Student: The target is the bacterial LPS-assembly lipoprotein LptE: MALRQRLASTPLFVLLVVGGCGYHLGNVGPAPVAEGQRWQVPVVLNNSREPFLEGRFTDALIRALAERGVTVAGESGAERRLRVVVQAFDTDPISLVDVDKVSEYRLQIEADVRLEDGVHHLLWKRTGLRFFDEFEAFDDSQRQEDSRQEAIDRAVDRFANDLASQLLGGGRPEVRPYPY

The starting design is a 75-residue minibinder: MSEIVKELEKELKKEADKVVKKYDDLIDMAYKLHPILREKLKKEGLSPEEFKKAFFYLNLEIMAYLKKKYAEKNQ

A model of the two together, with the target as the first chain:
Amino acid sequence: MALRQRLASTPLFVLLVVGGCGYHLGNVGPAPVAEGQRWQVPVVLNNSREPFLEGRFTDALIRALAERGVTVAGESGAERRLRVVVQAFDTDPISLVDVDKVSEYRLQIEADVRLEDGVHHLLWKRTGLRFFDEFEAFDDSQRQEDSRQEAIDRAVDRFANDLASQLLGGGRPEVRPYPY
Amino acid sequence: MSEIVKELEKELKKEADKVVKKYDDLIDMAYKLHPILREKLKKEGLSPEEFKKAFFYLNLEIMAYLKKKYAEKNQ
Repeated sequence: MALRQRLASTPLFVLLVVGGCGYHLGNVGPAPVAEGQRWQVPVVLNNSREPFLEGRFTDALIRALAERGVTVAGESGAERRLRVVVQAFDTDPISLVDVDKVSEYRLQIEADVRLEDGVHHLLWKRTGLRFFDEFEAFDDSQRQEDSRQEAIDRAVDRFANDLASQLLGGGRPEVRPYPY
Repeated sequence: MSEIVKELEKELKKEADKVVKKYDDLIDMAYKLHPILREKLKKEGLSPEEFKKAFFYLNLEIMAYLKKKYAEKNQ
């Protein structure tokens, strides 16, 4: 009789495959999580020095969750509640083409994230979550501002998609992600 | 405008002190304090553009104060 028997963790060679033959992650089978999940996403709070981020982050998160099958619901009936606080949003020069002329900027986002279930139990929390992007500088002031705004939109979208993947693909309170 | 903002800042710091005493999580505190800030500033009857600028300034100051008090509460 085995006195110390425990299930070894399984190395995973999960087939993407589910239905997938050589294309991306197989979501061809049923997606019950996607169809049944209702989340509340309160407006993202902006504690950074970059104005007008609240709506941009909130909309990007809702889109990223919806693409993954989550229905964003009002306070009543939500199974989960996602709260995000943007703590920093900065742009810094990182390259020069001349002594005093910037050629590239780095954009950095720092945020705190909390996910709860419908009865306020903590499911997942991360503080100091960081994300980066880079964008070109331009001489024309209008083109420079357009470049910066486009970079903000890209960075916000990438942040939202990365966060949604962590929360739904492997962001559960487990040591490592599972395959389906 | 400056007088109004200074007075609101004092009131909102008192509200932040209450929130820090009542809640344990900084994210919860921020989400409780944010609508209080919005409602108090809304009463000042500012134009939409003045409101956005005043709100942005006050939010930065008050949320920095909140974070400071949170850190003091938790060492």

How does it sit?

Tutor: The binder's second helix lies against target strands, with Ile27 and Tyr31 packing around the target's Arg83 and Val85. Binder Asp25, in a nearby loop, forms salt bridges with target Arg114 and Lys125. The third helix follows the target loop from Asn46 to Arg49. All structures and binding changes here are computed, not measured.

Student: The starting design is our first reference. Is the p.Met63Lys variant expected to bind worse?

Tutor: Yes, far worse. Binder Met63 packs against target Asn47, whereas with lysine the model finds no convincing pose. Burying a charge there may be costly.

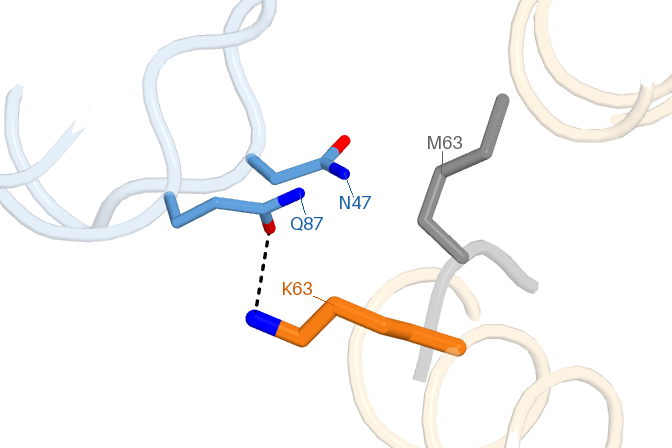
The p.Met63Lys replacement near target Asn47 and Gln87, with the old side chain gray, the new one orange and target residues blue. Here and below, any dashes link polar atoms that lie close in one sampled model; the text goes by what most predictions agree on, which may be fewer bonds.

Student: Is p.Tyr31His a predicted upgrade over the reference?

Tutor: No, it's a large downgrade, with no reliable pose. Binder Tyr31, on the second helix, packs against target Leu45, Arg83 and Val85 and hydrogen-bonds to the backbone of Val43 and Val84. Histidine is probably too short to do both jobs.

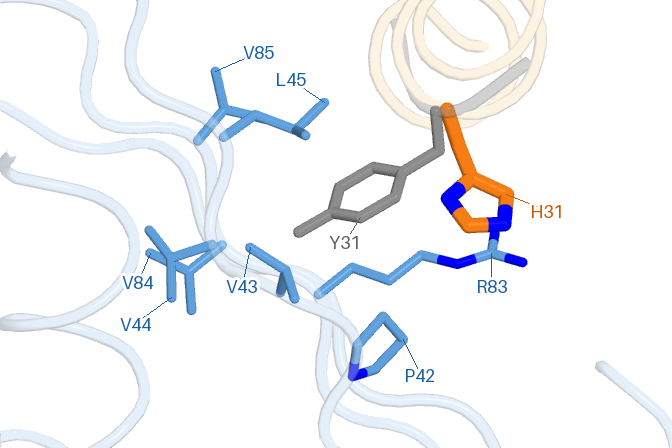
The p.Tyr31His variant laid onto the reference pose, with target Val43, Leu45, Arg83, Val84 and Val85.

Student: If the binder carried p.Asn59His, would its modelled binding get stronger?

Tutor: No, it would weaken sharply. From the third helix, binder Asn59 hydrogen-bonds to target Asn47 and the backbone of Asn46. Histidine leaves the docking uncertain, perhaps because its ring is bulkier than the amide.

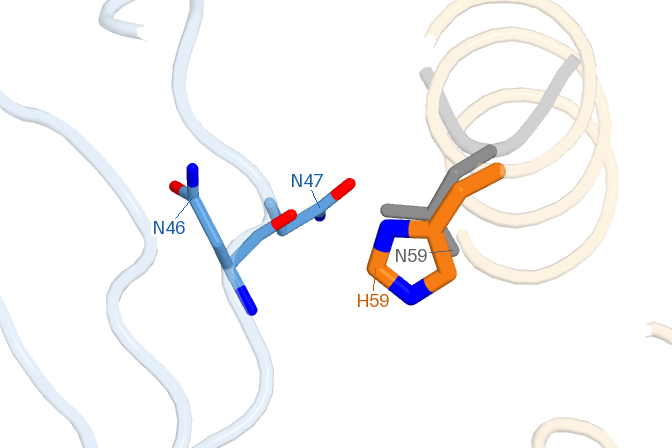
The p.Asn59His replacement beside target Asn46 and Asn47.

Student: Do p.Ala30Val and p.Tyr31Leu together bring a predicted gain of affinity?

Tutor: No, they reduce it greatly, and no dependable pose emerges. Binder Ala30 only grazes target Leu45. Leucine cannot supply Tyr31's hydrogen bonds, which makes it the likelier cause, but the effects aren't separated.

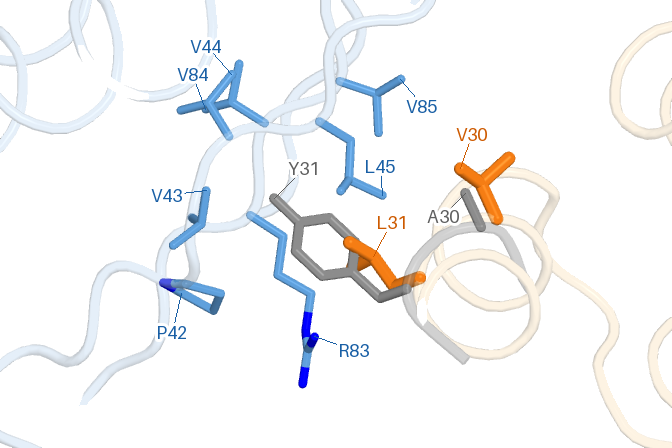
The p.Ala30Val and p.Tyr31Leu replacements near target Val43, Leu45, Val84 and Val85.

Student: Give a verdict on p.Leu60Val: tighter, looser or the same?

Tutor: Looser, in the prediction. Binder Leu60, on the third helix, rests against target Ser48 and Arg49. The shorter valine reaches only Arg49, suggesting that coverage of this loop matters.

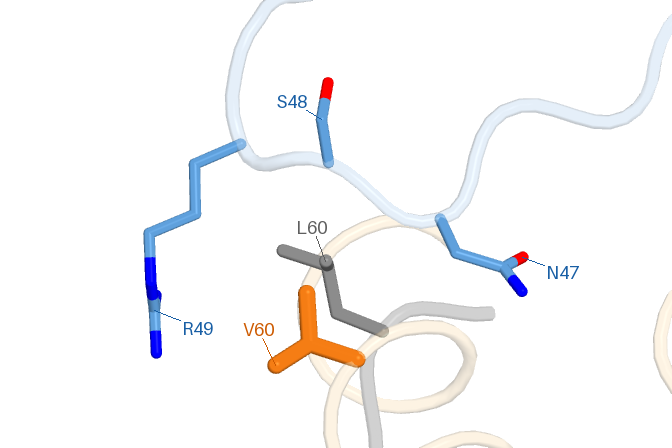
The p.Leu60Val replacement beside target Asn47, Ser48 and Arg49.

Student: Is the variant with p.His34Asn and p.Met63Gln predicted to bind worse?

Tutor: No, about equally. Binder Asn34 packs on target Leu45 as histidine does. Gln63 preserves methionine's packing on target Asn47 and adds a hydrogen bond to it, perhaps offset by the cost of shedding water. The reference stays.

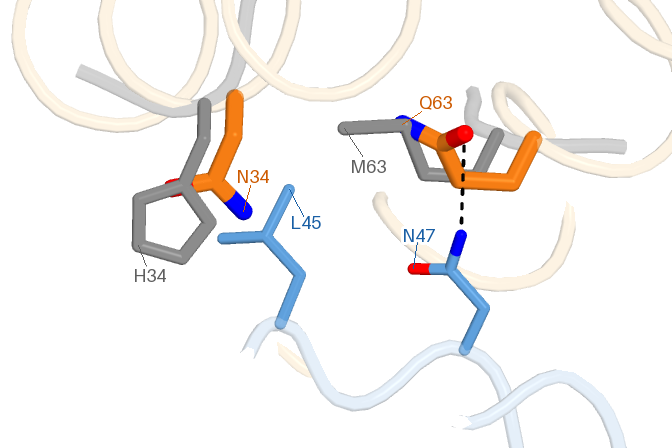
The p.His34Asn and p.Met63Gln replacements with target Leu45 and Asn47.

Student: Would p.Met63Ile be an upgrade?

Tutor: No, it's a steep predicted downgrade. Methionine's contact with target Asn47 gives way to an uncertain pose, so being hydrophobic isn't enough. Since glutamine is tolerated and lysine isn't, this spot may suit a flexible, neutral chain that doesn't branch near the backbone.

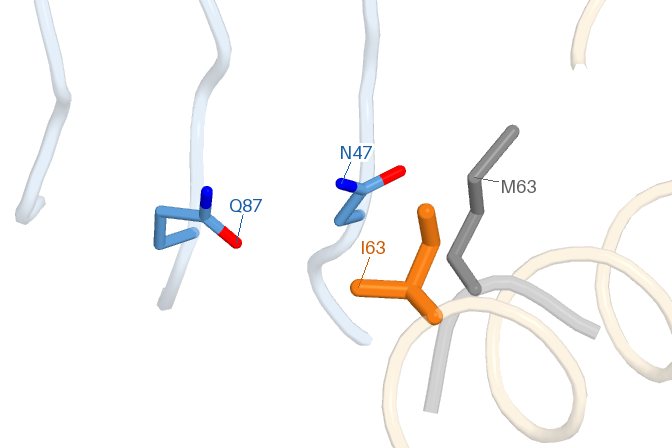
The p.Met63Ile replacement near target Asn47 and Gln87.

Student: With p.Asp28Gln, would binding get stronger?

Tutor: No, it is expected to weaken greatly, with no trustworthy pose. Binder Asp28, on the second helix, forms a salt bridge with target Arg83 but also lies near the negative Glu116. Glutamine removes both attraction and repulsion, and the attraction apparently matters more.

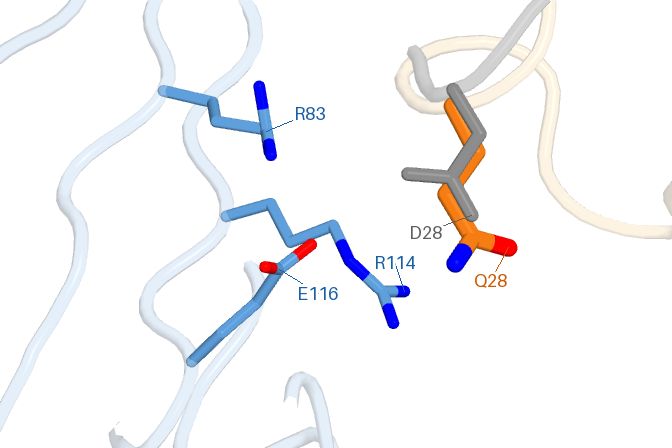
The p.Asp28Gln replacement among target Arg83, Arg114 and Glu116.

Student: Is p.Ala30Gln a gain-of-affinity replacement?

Tutor: Yes, predicted affinity improves. Where the binder's alanine merely brushes target Leu45, glutamine extends to pack on Val85, plausibly filling unused space over the strand. This variant becomes the reference.

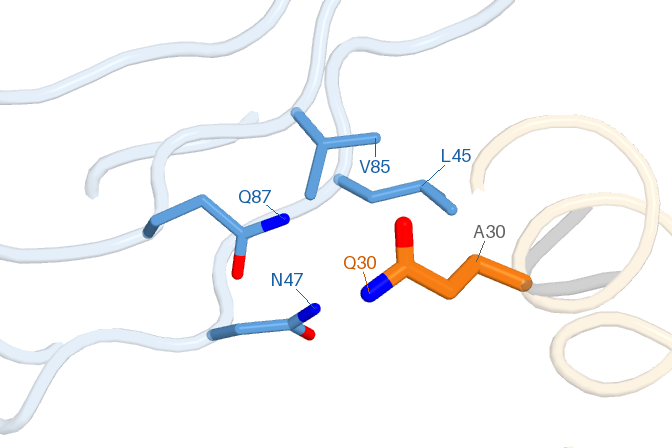
The p.Ala30Gln replacement with target Leu45, Asn47, Val85 and Gln87.

Student: What's the verdict on p.Tyr31Met with p.Leu60Ile?

Tutor: Much looser by prediction, and the model cannot place the binder with confidence. In this reference, binder Leu60 only skims target Asn47 and Ser48, while Tyr31 retains its packing and backbone hydrogen bonds. Losing the ring and hydroxyl probably hurts, though isoleucine could contribute.

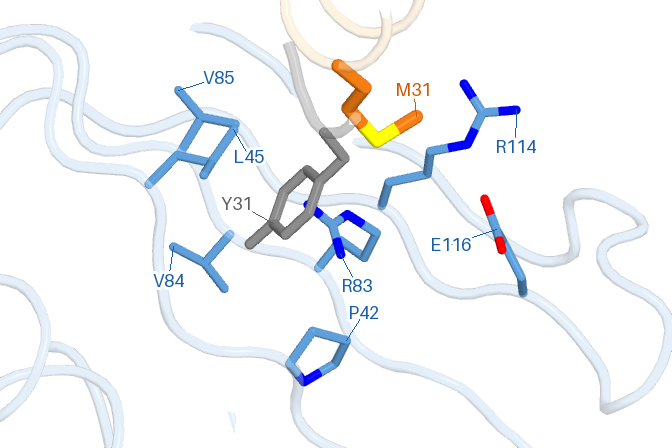
The p.Tyr31Met replacement near target Leu45, Arg83, Val84 and Val85.

Student: Is the variant with p.Phe56Tyr and p.Leu60Phe expected to bind worse?

Tutor: No, better. Binder Phe56, on the third helix, packs on target Arg49 and Pro51. Tyrosine packs on Pro51 and Glu54 instead, and its hydroxyl hydrogen-bonds to Glu54 and the Phe52 backbone. Binder Phe60 lies against target Ser48 and Arg49, giving fuller contact than leucine.

Elsewhere, binder Glu61 gains a salt bridge with target Arg49, while Gln30 loses its packing on target Val85 and Lys67 its hydrogen bond to target Gln87. Either replacement could drive the gain, and both enter the reference.

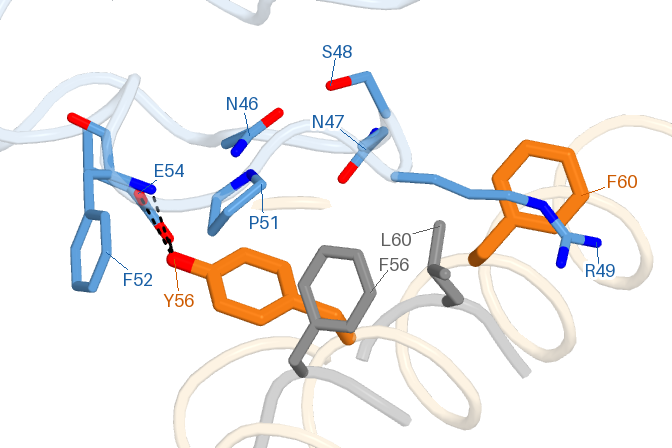
The p.Phe56Tyr and p.Leu60Phe replacements with target Ser48, Arg49, Pro51, Phe52 and Glu54.

Student: Are p.Tyr31Phe and p.Asn59Gly together an upgrade?

Tutor: No, they're a predicted downgrade. Binder Phe31 still packs on target Leu45, Arg83 and Val85 but lacks the hydroxyl that bonds to the backbone. Gly59 gives up the bonds to target Asn46 and Asn47 and makes no lasting contact. Binder Lys67 regains its bond to target Gln87, evidently too little to compensate. The blame can't be apportioned.

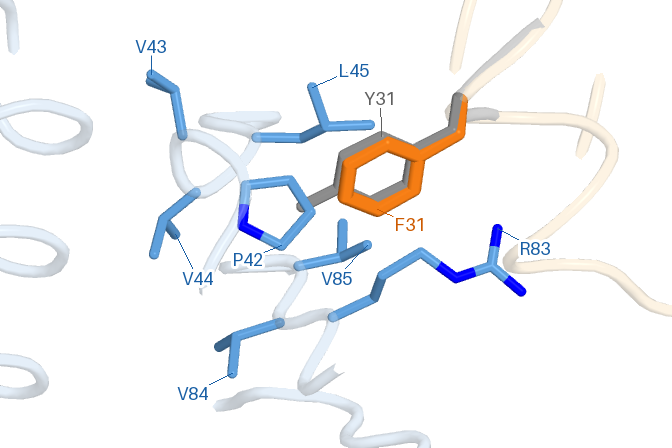
The p.Tyr31Phe replacement with target Val43, Leu45, Arg83, Val84 and Val85.

Student: If the binder carried p.Lys52Pro, would binding strengthen?

Tutor: Yes, modelled binding gets stronger. Lysine and proline both pack on the target's Phe52, but binder Tyr56 now joins in against that ring. Proline often disrupts helices, yet here in the third helix its compact shape may let the aromatic rings settle together. It joins the reference.

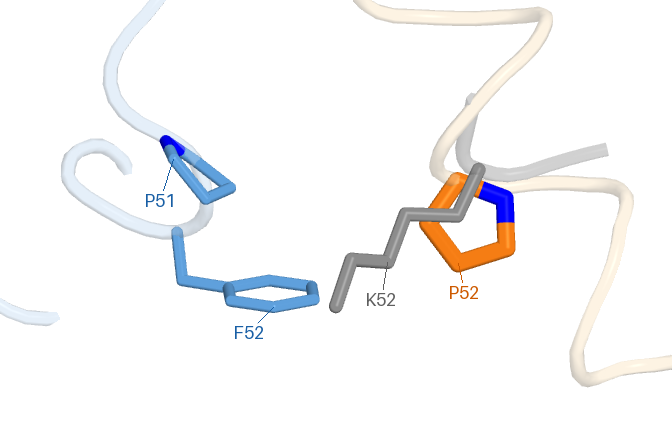
The p.Lys52Pro replacement beside target Pro51 and Phe52.

Student: Does p.Tyr56Val bring a gain of affinity?

Tutor: No, it reduces predicted affinity. The binder's tyrosine packs on target Pro51, Phe52 and Glu54 and hydrogen-bonds to the latter two. Valine touches only Arg49, and binder Pro52 loses its contact with target Phe52 too. Tyrosine's reach seems to hold this patch together.

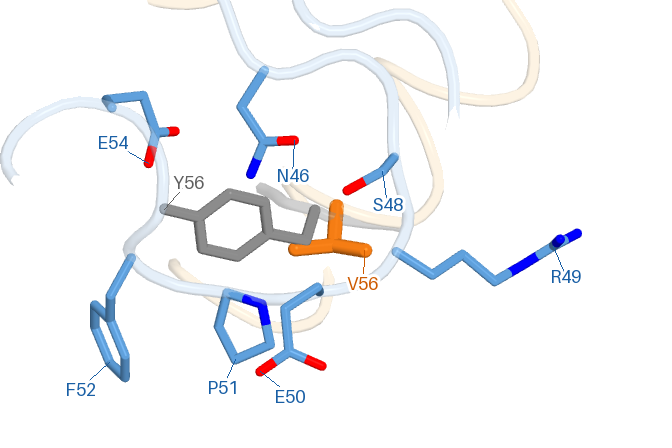
The p.Tyr56Val replacement with target Arg49, Pro51, Phe52 and Glu54.

Student: And p.Pro52Met with p.Asn59His: tighter, looser or the same?

Tutor: Far looser, the model predicts. Binder Met52 still packs on target Phe52, although Tyr56 no longer does. His59 keeps the hydrogen bonds to target Asn46 and Asn47 and even adds packing on Asn47. These contacts hardly explain so large a drop. Histidine also fares badly alone in the earlier round, so it is a suspect, without methionine being cleared.

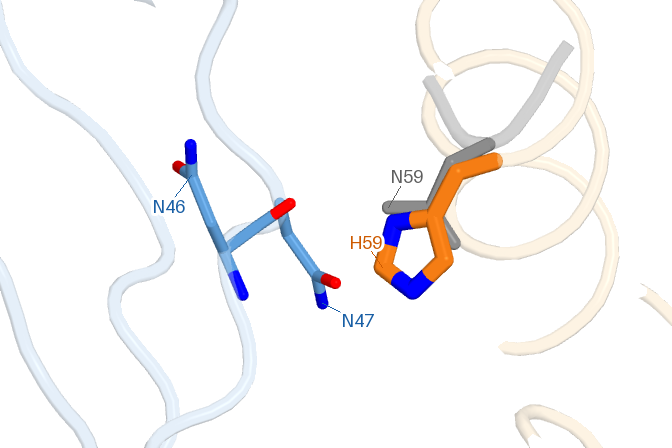
The p.Asn59His replacement next to target Asn46 and Asn47.

Student: Is the p.Glu61Asp variant expected to bind worse?

Tutor: No, about equally. Binder Glu61, on the third helix, has only marginal contact with target Arg49 in this reference, while aspartate forms a salt bridge with it. Water may compete for that pairing, leaving little net benefit. Glutamate stays.

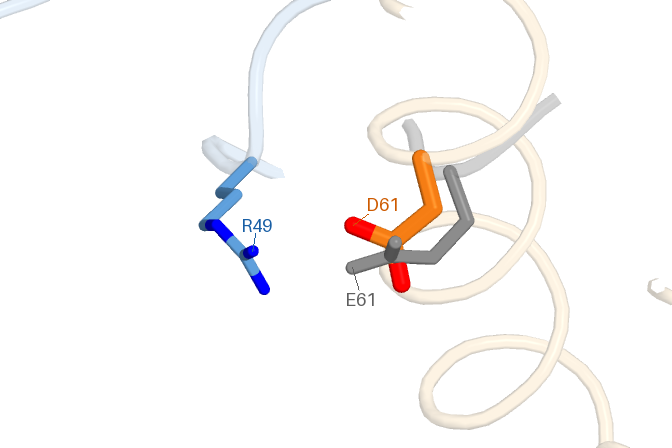
The p.Glu61Asp replacement beside target Arg49.

Student: Which design is best overall?

Tutor: The one carrying p.Ala30Gln, p.Lys52Pro, p.Phe56Tyr and p.Leu60Phe. It is predicted to bind far better than the start, with a confidently modelled interface in which binder Gln30 again packs on target Val85 and also hydrogen-bonds to Gln87.

Its sequence is: MSEIVKELEKELKKEADKVVKKYDDLIDMQYKLHPILREKLKKEGLSPEEFPKAFYYLNFEIMAYLKKKYAEKNQ

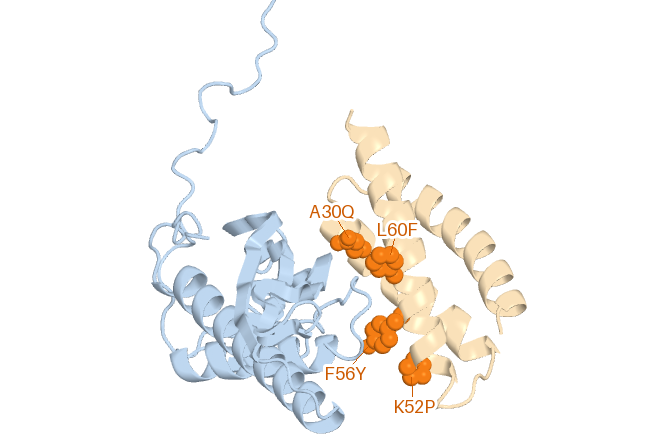
The final complex, with the target pale blue, the binder pale orange and side chains differing from the start as orange spheres.

Student: So what does this target want from a binder?

Tutor: Against the strands, the predictions favor binder Tyr31, combining ring packing with backbone hydrogen bonds, a negative Asp28 facing target Arg83, and the reach of Gln30 toward target Val85. Binder Asp25 and Ile27 also make extensive contact, though neither is varied here.

Along the target loop, they favor a compact amide at binder position 59, methionine or glutamine at 63, and the pairing of Tyr56 with Phe60, plus Pro52 against the target's Phe52. Positions 34 and 61 look more forgiving.

They disfavor giving up Tyr31, neutralizing Asp28, shrinking 56 or 60 to valine, histidine at 59, and lysine or isoleucine at 63. An extra hydrogen bond or salt bridge does not by itself guarantee better predicted binding.